# Reading a Binder Interface on a Molybdopterin Sulfur Carrier

## The covered surface

The surface covered by the binder combines a greasy patch with a polar rim. Aromatic and aliphatic side chains from the target's strands form the patch, a proline-rich loop near its carboxyl end borders it, and charged and amide side chains lie around it. The target is a sulfur carrier protein from the fungal family Kickxellaceae, required for molybdopterin biosynthesis.

Target sequence: MVSVKVLYFASARDAAKNLEYETVTLSEDTGPRMTSVVDAITRRHPGLAAVLQTAAFSHNQVYCSGDDLEDIQVKDGDEIGIIPPVSGG

The binder is a 67-residue minibinder, and this is the sequence from which the work began.

Starting binder: QNPDRPQWSARDANRIYDAGAAEFRRTGSPEATYRAMLRFAREEGIELSPSDIRFMRQIAFYVFTLQ

Modelled complex:
């Protein structure tokens, strides 16, 4: 079992019921990935689905490309950032 | 990877992000945004680790500039 801290910024925070962060526990048969985190938070907060289409992600304060999420393993105690870009309004 | 640990809280990170976002909306400038984020942290007495500072810079220069 792996527990990670997910930080929600701006519109991600809004979609996550105004939580600035949340501890997410992952139960996986094989080592969980960043995609496991994305799936778990989307189940908890369906409104995140739209936000996640354009958000940047970080793993332990290192920026991650959305294309790389399935290749990045998460460990107990890791910090994951959900970081929307600044919109025009 | 990161040789040091985050020091800011999720709340302080959010407050710094929001300050940066406001400046970026005003100026469109990653440099001005980064300076505004640092100024906010200093004025509010928020301690930042080197990892926090690098992440703050990534937000200003790479995340805020996404379309």
């Amino acid at each position: 079992m792996v527990s990670v801290k997910v930080l929600y910024f701006a519109s991600a925070r809004d979609a996550a019921k105004n939580l600035e962060y949340e501890t997410v526990t992952l139960s996986e048969d094989t080592g969980p990935r960043m995609t496991s985190v994305v799936d778990a938070i989307t189940r908890r907060h369906p409104g995140l689905a739209a936000v996640l289409q354009t958000a940047a992600f970080s793993h332990n304060q290192v920026y991650c490309s959305g294309d790389d999420l399935e290749d990045i393993q998460v460990k107990d105690g890791d910090e994951i950032g959900i970081i929307p870009p600044v919109s025009g309004g | 990877q990161n040789p040091d640990r985050p020091q800011w809280s999720a709340r302080d990170a959010n407050r710094i992000y929001d300050a940066g976002a406001a400046e970026f909306r005003r100026t469109g400038s990653p440099e001005a945004t980064y300076r505004a984020m640092l100024r906010f942290a200093r004025e509010e007495g928020i301690e930042l680790s080197p990892s926090d500072i690098r992440f703050m810079r990534q937000i200003a220069f790479y995340v805020f500039t996404l379309q």

Everything reported here, structures and outcomes alike, was computed by a structure prediction model, and none of it has been tested at the bench.

In the starting model, helix 1 of the binder lay across the target's Phe9, with binder Ala13, Asn14 and Tyr17 all touching that ring. Binder Asp18 formed a salt bridge with the target's Arg13. From helix 3, Ser51 and Asp52 hydrogen-bonded to the target's Gln61, while Phe55 and Val63 packed on Ile83. Binder Phe24, Arg25 and Phe64 rested on Val86.

## The two ends of the binder

The first candidate carried two mutations, methionine in place of Trp8 and arginine in place of Leu66. Judged against the starting design, its hold on the target was predicted to be firmer, and both mutations were carried forward. Residue 8, in the amino-terminal loop, made only slight contact with the target's Gln61 before and after. At the other end, Leu66 had packed on the target's Pro85, whereas Arg66 only grazed it. Elsewhere, binder Ala10 now reached the target's Leu7 and binder Phe55 reached Phe9. The extra nonpolar contact may have helped, but the pair was tested together and neither mutation can take the credit.

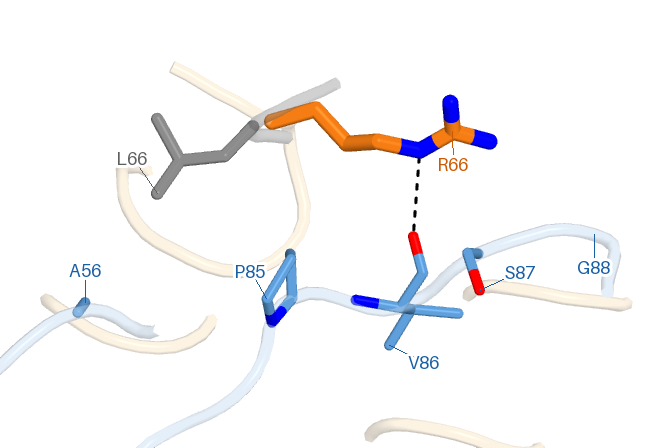
Arginine in place of Leu66 on the binder, old side chain gray and new one orange, near the target's Ala56, Pro85, Val86, Ser87 and Gly88 in blue. Dashes in these pictures mark polar contacts in a single prediction; the description keeps to bonds found in a majority of the models.

The next candidate placed tyrosine in place of Asp4, in the same amino-terminal loop. It was predicted to engage the target more strongly than the best design so far, and it took over that position. Asp4 had made no lasting contact. Tyr4 packed on the target's Asn60, Gln61 and Glu79 and hydrogen-bonded to Glu79. Tyrosine probably suits this polar corner because it offers both a broad ring and a hydroxyl, without the negative charge that aspartate shares with Glu79. Binder Arg66 also gained a hydrogen bond to the backbone of Ala55, while binder Pro6 lost its packing on Gln61.

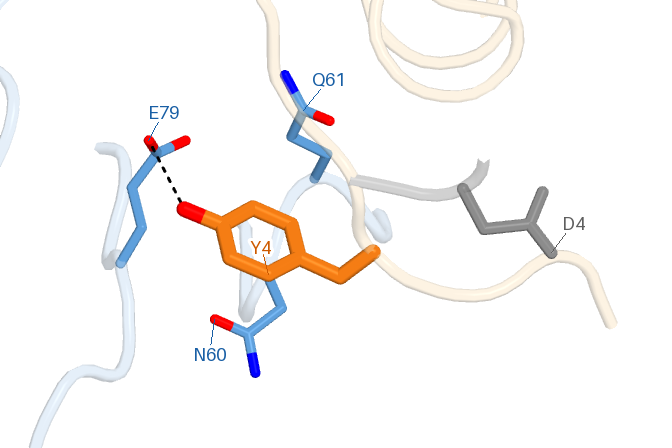
Tyrosine in place of Asp4 on the binder, with the target's Asn60, Gln61 and Glu79.

## The polar faces of helix 1 and helix 3

Next came serine in place of Asn14, in helix 1. Affinity for the target was predicted to worsen, so Asn14 stayed. Asn14 hydrogen-bonded to the backbone of the target's Tyr8 and to Arg13, and packed on Phe9 and Glu20. Serine kept only the bond to Arg13. Its shorter side chain probably could not serve so many neighbors at once, and a new hydrogen bond from binder Arg66 to the backbone of Thr54 did not make up the difference.

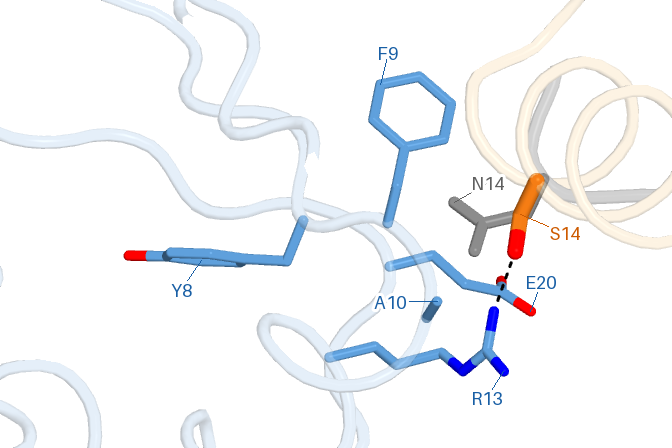
Serine in place of Asn14 on the binder, with the target's Tyr8, Phe9, Ala10, Arg13 and Glu20.

Another candidate had aspartate in place of Ser51, in helix 3. Against the best design so far, this mutation was predicted to leave a poorer binder, and it was dropped. Ser51 had hydrogen-bonded to the target's Gln61; Asp51 made only glancing contact with it. Binder Phe55 also lost its packing on Phe9. The missing hydrogen bond is a likely part of the cost.

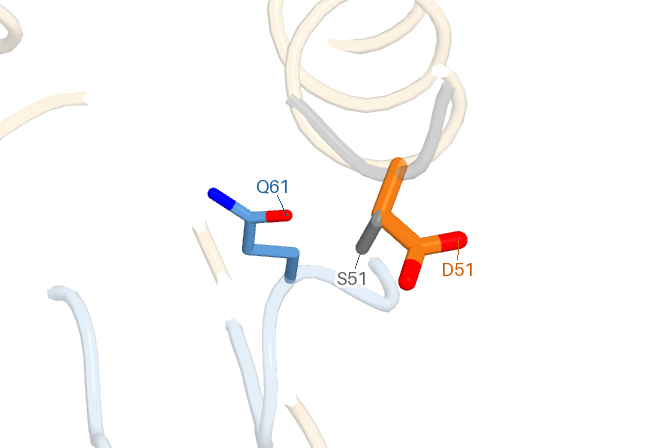
Aspartate in place of Ser51 on the binder, with the target's Gln61.

## The carboxy-terminal tail and the outer loop

Leucine in place of Arg66 returned the tail to its original residue, now in the company of Met8 and Tyr4. Recognition of the target was predicted to be about equal to that of the best design so far, which kept its arginine. Arg66 had hydrogen-bonded to the backbone of Ala55 and packed on Ala56. Leu66 replaced this with light touches on Thr54, Ala56, Tyr63, Pro85 and Ser87. At this edge of the interface, the arginine's contacts may add little to the overall hold.

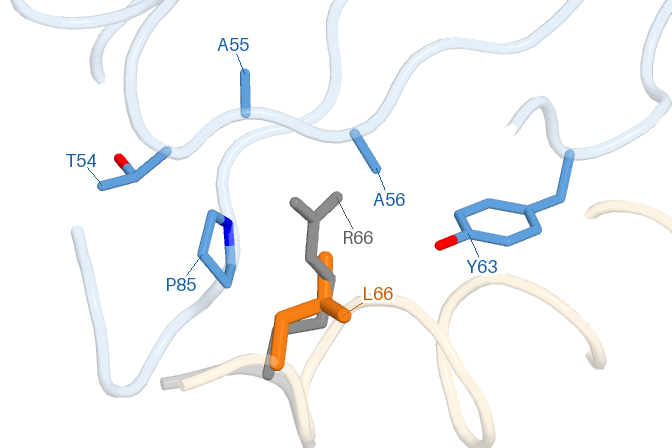
Leucine in place of Arg66 on the binder, with the target's Thr54, Ala55, Ala56, Tyr63 and Pro85.

A further candidate had asparagine in place of Pro3, near the amino terminus. Judged against the best design so far, its predicted hold on the target was neither clearly firmer nor clearly looser, and Pro3 was retained. Neither residue made a lasting contact with the target, which fits the flat result.

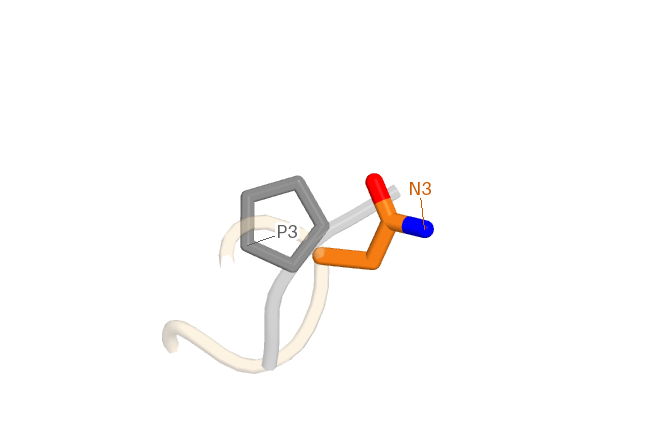
Asparagine in place of Pro3 on the binder, with no target residue close enough to be drawn.

## The contacts around Gln61 and Phe9

In helix 3, the following candidate had tyrosine in place of Asp52. It was predicted to engage the target less strongly than the best design so far, and Asp52 stayed. Asp52 had hydrogen-bonded to the target's Gln61, whereas Tyr52 packed on it instead. Binder Ala10 gained packing on Glu20, but Phe55 lost its contact with Phe9. Here a small polar partner for the glutamine amide seems to serve better than a bulky ring.

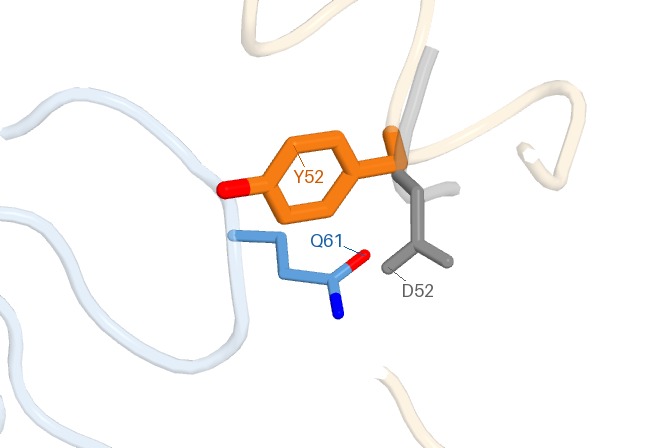
Tyrosine in place of Asp52 on the binder, with the target's Gln61.

Two mutations followed together, tryptophan in place of Tyr4 and phenylalanine in place of Tyr17. Predicted affinity for the target worsened by a large margin, and neither was kept. Trp4 lost every lasting contact that Tyr4 had made with Asn60, Gln61 and Glu79. Phe17 still packed on the target's Phe9, Ala10 and Ile83, and added Val86, but gave up the hydrogen bond to the backbone of Pro84. Both replacements lack the tyrosine hydroxyl, a plausible common weakness, though the candidate cannot show which mutation cost more. Binder Ile59 also lost its packing on Ile83, despite a new hydrogen bond from Asn14 to the backbone of Glu20.

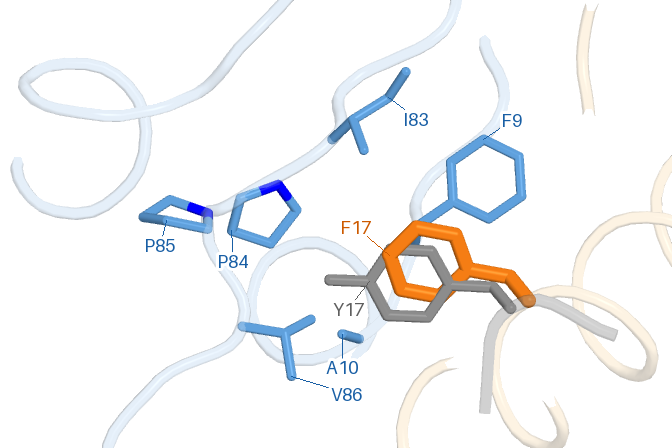
Phenylalanine in place of Tyr17 on the binder, with the target's Phe9, Ala10, Ile83, Pro84, Pro85 and Val86.

The next pair was tyrosine in place of Phe40 and alanine in place of Ser51. Against the best design so far, the two were predicted to leave a poorer binder, and both were set aside. Residue 40, in helix 2, had no lasting contact with the target in either form. Alanine cannot make the side-chain hydrogen bond that Ser51 gave to Gln61, which may account for some of the loss. Tyr4 also lost its contacts with Asn60, Gln61 and Glu79, and the two mutations were not separated.

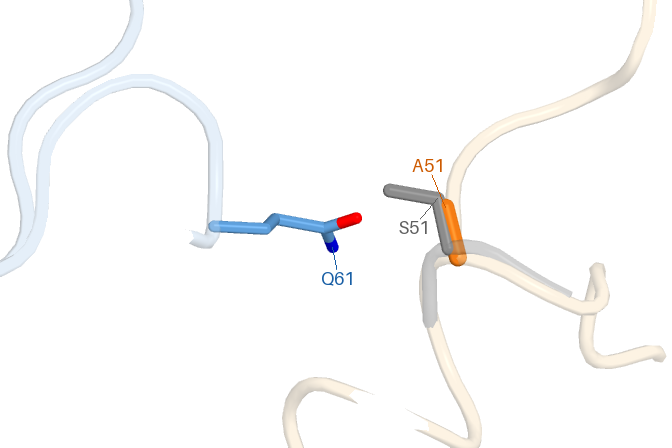
Alanine in place of Ser51 on the binder, with the target's Gln61.

## The margins of the interface

At the far end of helix 1, one candidate had tyrosine in place of Phe24. Recognition of the target was predicted to be about equal to that of the best design so far, and the phenylalanine remained. Both side chains packed on the target's Val86. The shared aromatic ring probably matters more here than the added hydroxyl.

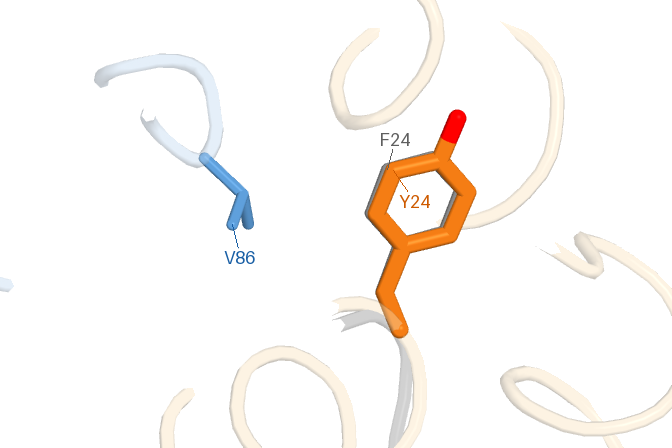
Tyrosine in place of Phe24 on the binder, with the target's Val86.

The tail was then altered again, with phenylalanine in place of Arg66. The predicted hold on the target was about as firm as before, and Arg66 stayed in the best design so far. Phe66 made no lasting contact, so the arginine's hydrogen bond to the backbone of Ala55 and its packing on Ala56 both disappeared. As with leucine, their loss made little difference, which suggests a tolerant position.

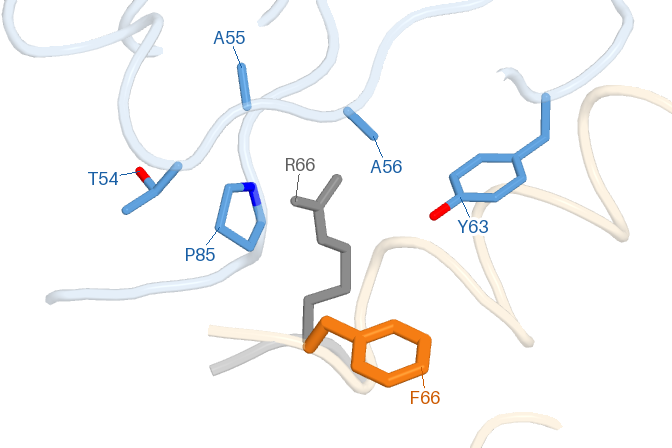
Phenylalanine in place of Arg66 on the binder, with the target's Thr54, Ala55, Ala56, Tyr63 and Pro85.

Glutamate in place of Arg5 reversed a charge in the amino-terminal loop. This candidate was predicted to engage the target about as strongly as the best design so far, which was left unchanged. Neither side chain made a lasting contact, so even a reversed charge probably had little to act on.

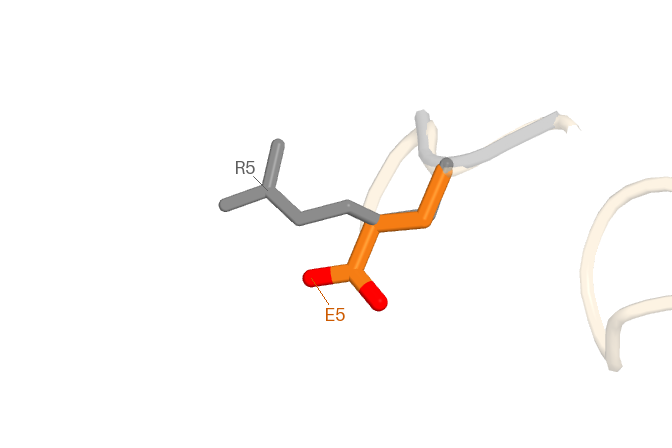
Glutamate in place of Arg5 on the binder, with no target residue close enough to be drawn.

## The helix 1 seam and its neighbors

Next, serine in place of Ala13 was placed where helix 1 meets the target's Phe9. Affinity for the target was predicted to worsen, and the alanine was kept. Both residues packed on Phe9, but serine brings a polar hydroxyl to an aromatic surface, which may suit it less well. Tyr4 also lost its contacts with Asn60, Gln61 and Glu79, although the backbone of binder Asp52 gained a hydrogen bond to Gln61.

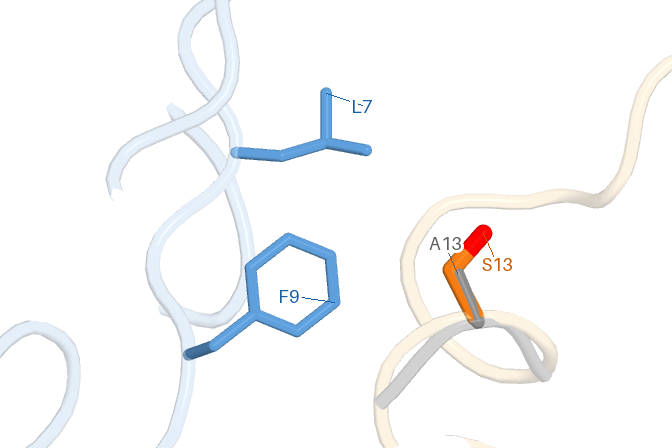
Serine in place of Ala13 on the binder, with the target's Leu7 and Phe9.

Threonine in place of Met8 came next, in the amino-terminal loop. Against the best design so far, it was predicted to leave a much poorer binder, and Met8 stayed. Met8 had only skimmed Gln61, and Thr8 made no lasting contact, so the direct contacts do not explain so large a drop. Farther away, binder Phe55 lost its packing on Phe9 and Ile59 lost its packing on Ile83, while Ala10 gained packing on Glu20.

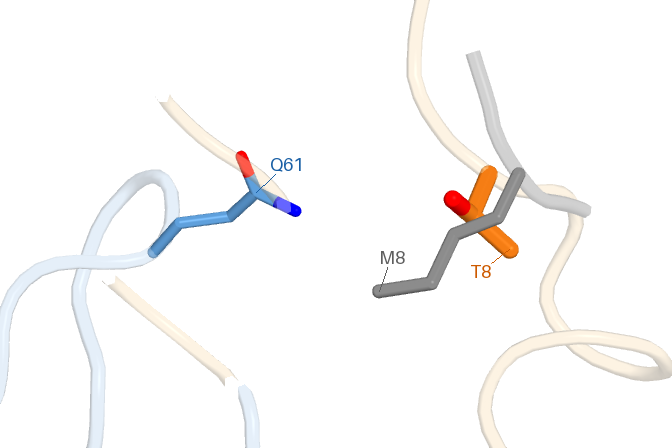
Threonine in place of Met8 on the binder, with the target's Gln61.

## Helix 3 against Tyr63

Near the end of helix 3, a candidate had leucine in place of Tyr62. Its recognition of the target was predicted to improve over the best design so far, and the leucine was carried forward. Tyr62 had made no lasting contact, while Leu62 packed on the target's Tyr63. A nonpolar side chain is a reasonable partner for that ring. Arg66 also gained a hydrogen bond to the backbone of Thr54.

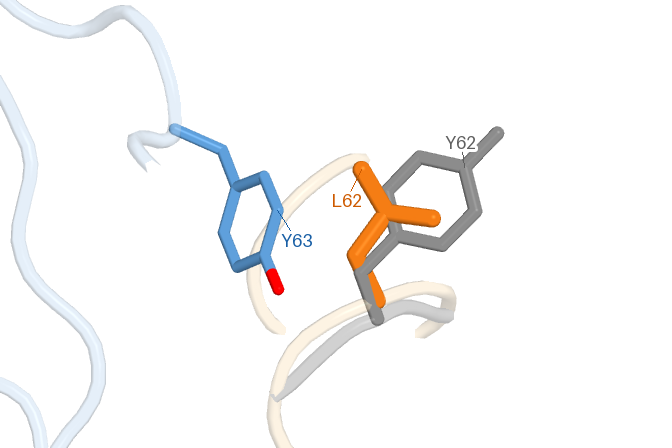
Leucine in place of Tyr62 on the binder, with the target's Tyr63.

With Leu62 in place, aspartate in place of Ser51 was tried once more. The hold on the target was again predicted to be looser than that of the best design so far, and Ser51 remained. The hydrogen bond to Gln61 again gave way to a glancing contact, the likeliest local reason for the loss. This time binder Gln58 also lost its packing on Tyr63.

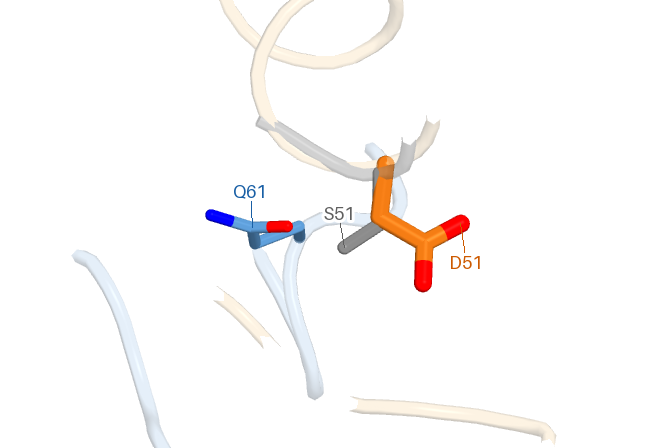
Aspartate in place of Ser51 on the binder carrying Leu62, with the target's Gln61.

## The center of helix 1 and its edges

Two mutations then fell in the middle of helix 1, glutamine in place of Ala13 and arginine in place of Tyr17. The pair was predicted to engage the target far less strongly than the best design so far, and neither was adopted. Ala13 had packed on Phe9; Tyr17 had packed on Phe9, Ala10 and Ile83 and hydrogen-bonded to the backbone of Pro84. The model could not settle on a reliable placement for the new side chains, so their contacts cannot be read. Putting two larger or more polar groups against a greasy patch is a plausible cause, but the shares of the two are unknown.

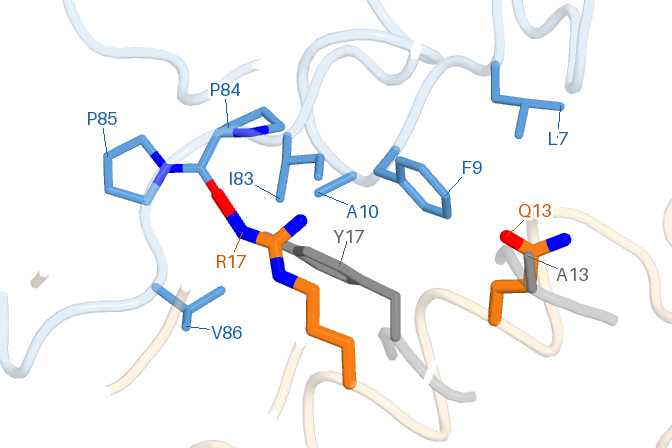
Arginine in place of Tyr17 and glutamine in place of Ala13 on the binder, with the target's Leu7, Phe9, Ala10, Ile83, Pro84, Pro85 and Val86.

Another pair combined glutamine in place of Arg25 with leucine in place of Phe64. Predicted affinity for the target worsened, and both original residues stayed. Gln25 still packed on Val86 and even gained a hydrogen bond to the backbone of Ser87, while Leu64 still packed on Val86. The local contacts therefore do not explain the result. The losses lay in helix 3, where Gln58 and Leu62 came away from Tyr63 and Ile59 from Ile83.

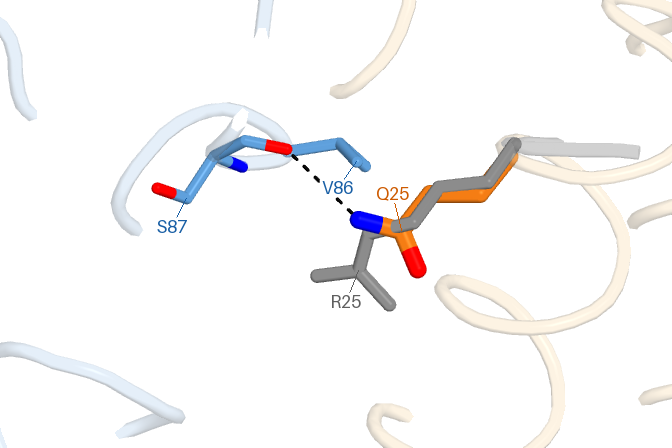
Glutamine in place of Arg25 on the binder, with the target's Val86 and Ser87.

Glutamate in place of Ala13 put a negative charge on the helix 1 seam. Against the best design so far, it was predicted to leave a much poorer binder, and Ala13 was kept. Glu13 packed on the target's Leu7 and Phe9 but sat close to Glu79, where two like charges would be expected to repel. Binder Arg11 gained a salt bridge with Glu20, yet Ile59 lost its packing on Ile83 and Arg66 its hydrogen bond to the backbone of Thr54.

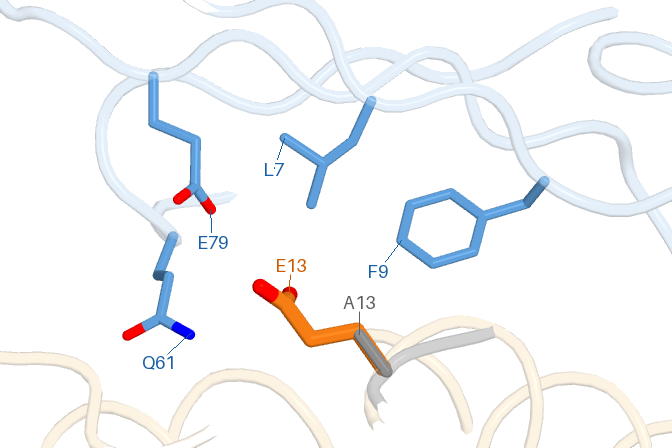
Glutamate in place of Ala13 on the binder, with the target's Leu7, Phe9, Gln61 and Glu79.

The best design overall was therefore the one carrying Tyr4, Met8, Leu62 and Arg66, predicted to be a far better binder than the starting design.

Final binder: QNPYRPQMSARDANRIYDAGAAEFRRTGSPEATYRAMLRFAREEGIELSPSDIRFMRQIAFLVFTRQ

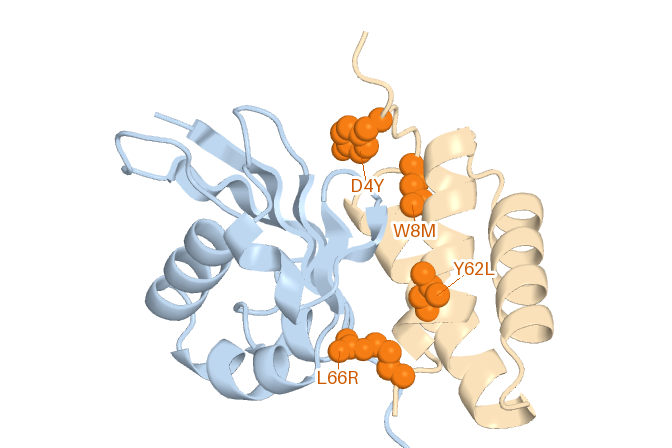
The whole final complex, target pale blue and binder pale orange, with the side chains that differ from the start as orange spheres.

## What this target wants from a binder

The predictions favor a small, nonpolar residue at binder position 13, against the target's Phe9. Serine was worse there and glutamate much worse; glutamine also failed, though alongside a second mutation. Asn14 appears well suited to its mixed surroundings. Tyr17 looks valuable for joining ring packing to a hydrogen bond, but it was only ever changed together with another residue.

Around the target's Gln61, the predictions favor Ser51 and Asp52, small side chains that hydrogen-bond to it. Aspartate at 51 lost ground twice, and tyrosine at 52 did so once. Tyrosine at position 4 improved on aspartate by reaching Asn60, Gln61 and Glu79. Added negative charge near Glu79 is best avoided.

Leucine at position 62 is favored for its contact with Tyr63. Methionine at position 8 was much better than threonine, for reasons the contacts leave unclear. An aromatic ring at 24 suits Val86, with or without a hydroxyl. Positions 3 and 5 tolerated their single replacements, and position 66 accepted arginine, leucine or phenylalanine with little change, so the predictions give least reason to spend effort there.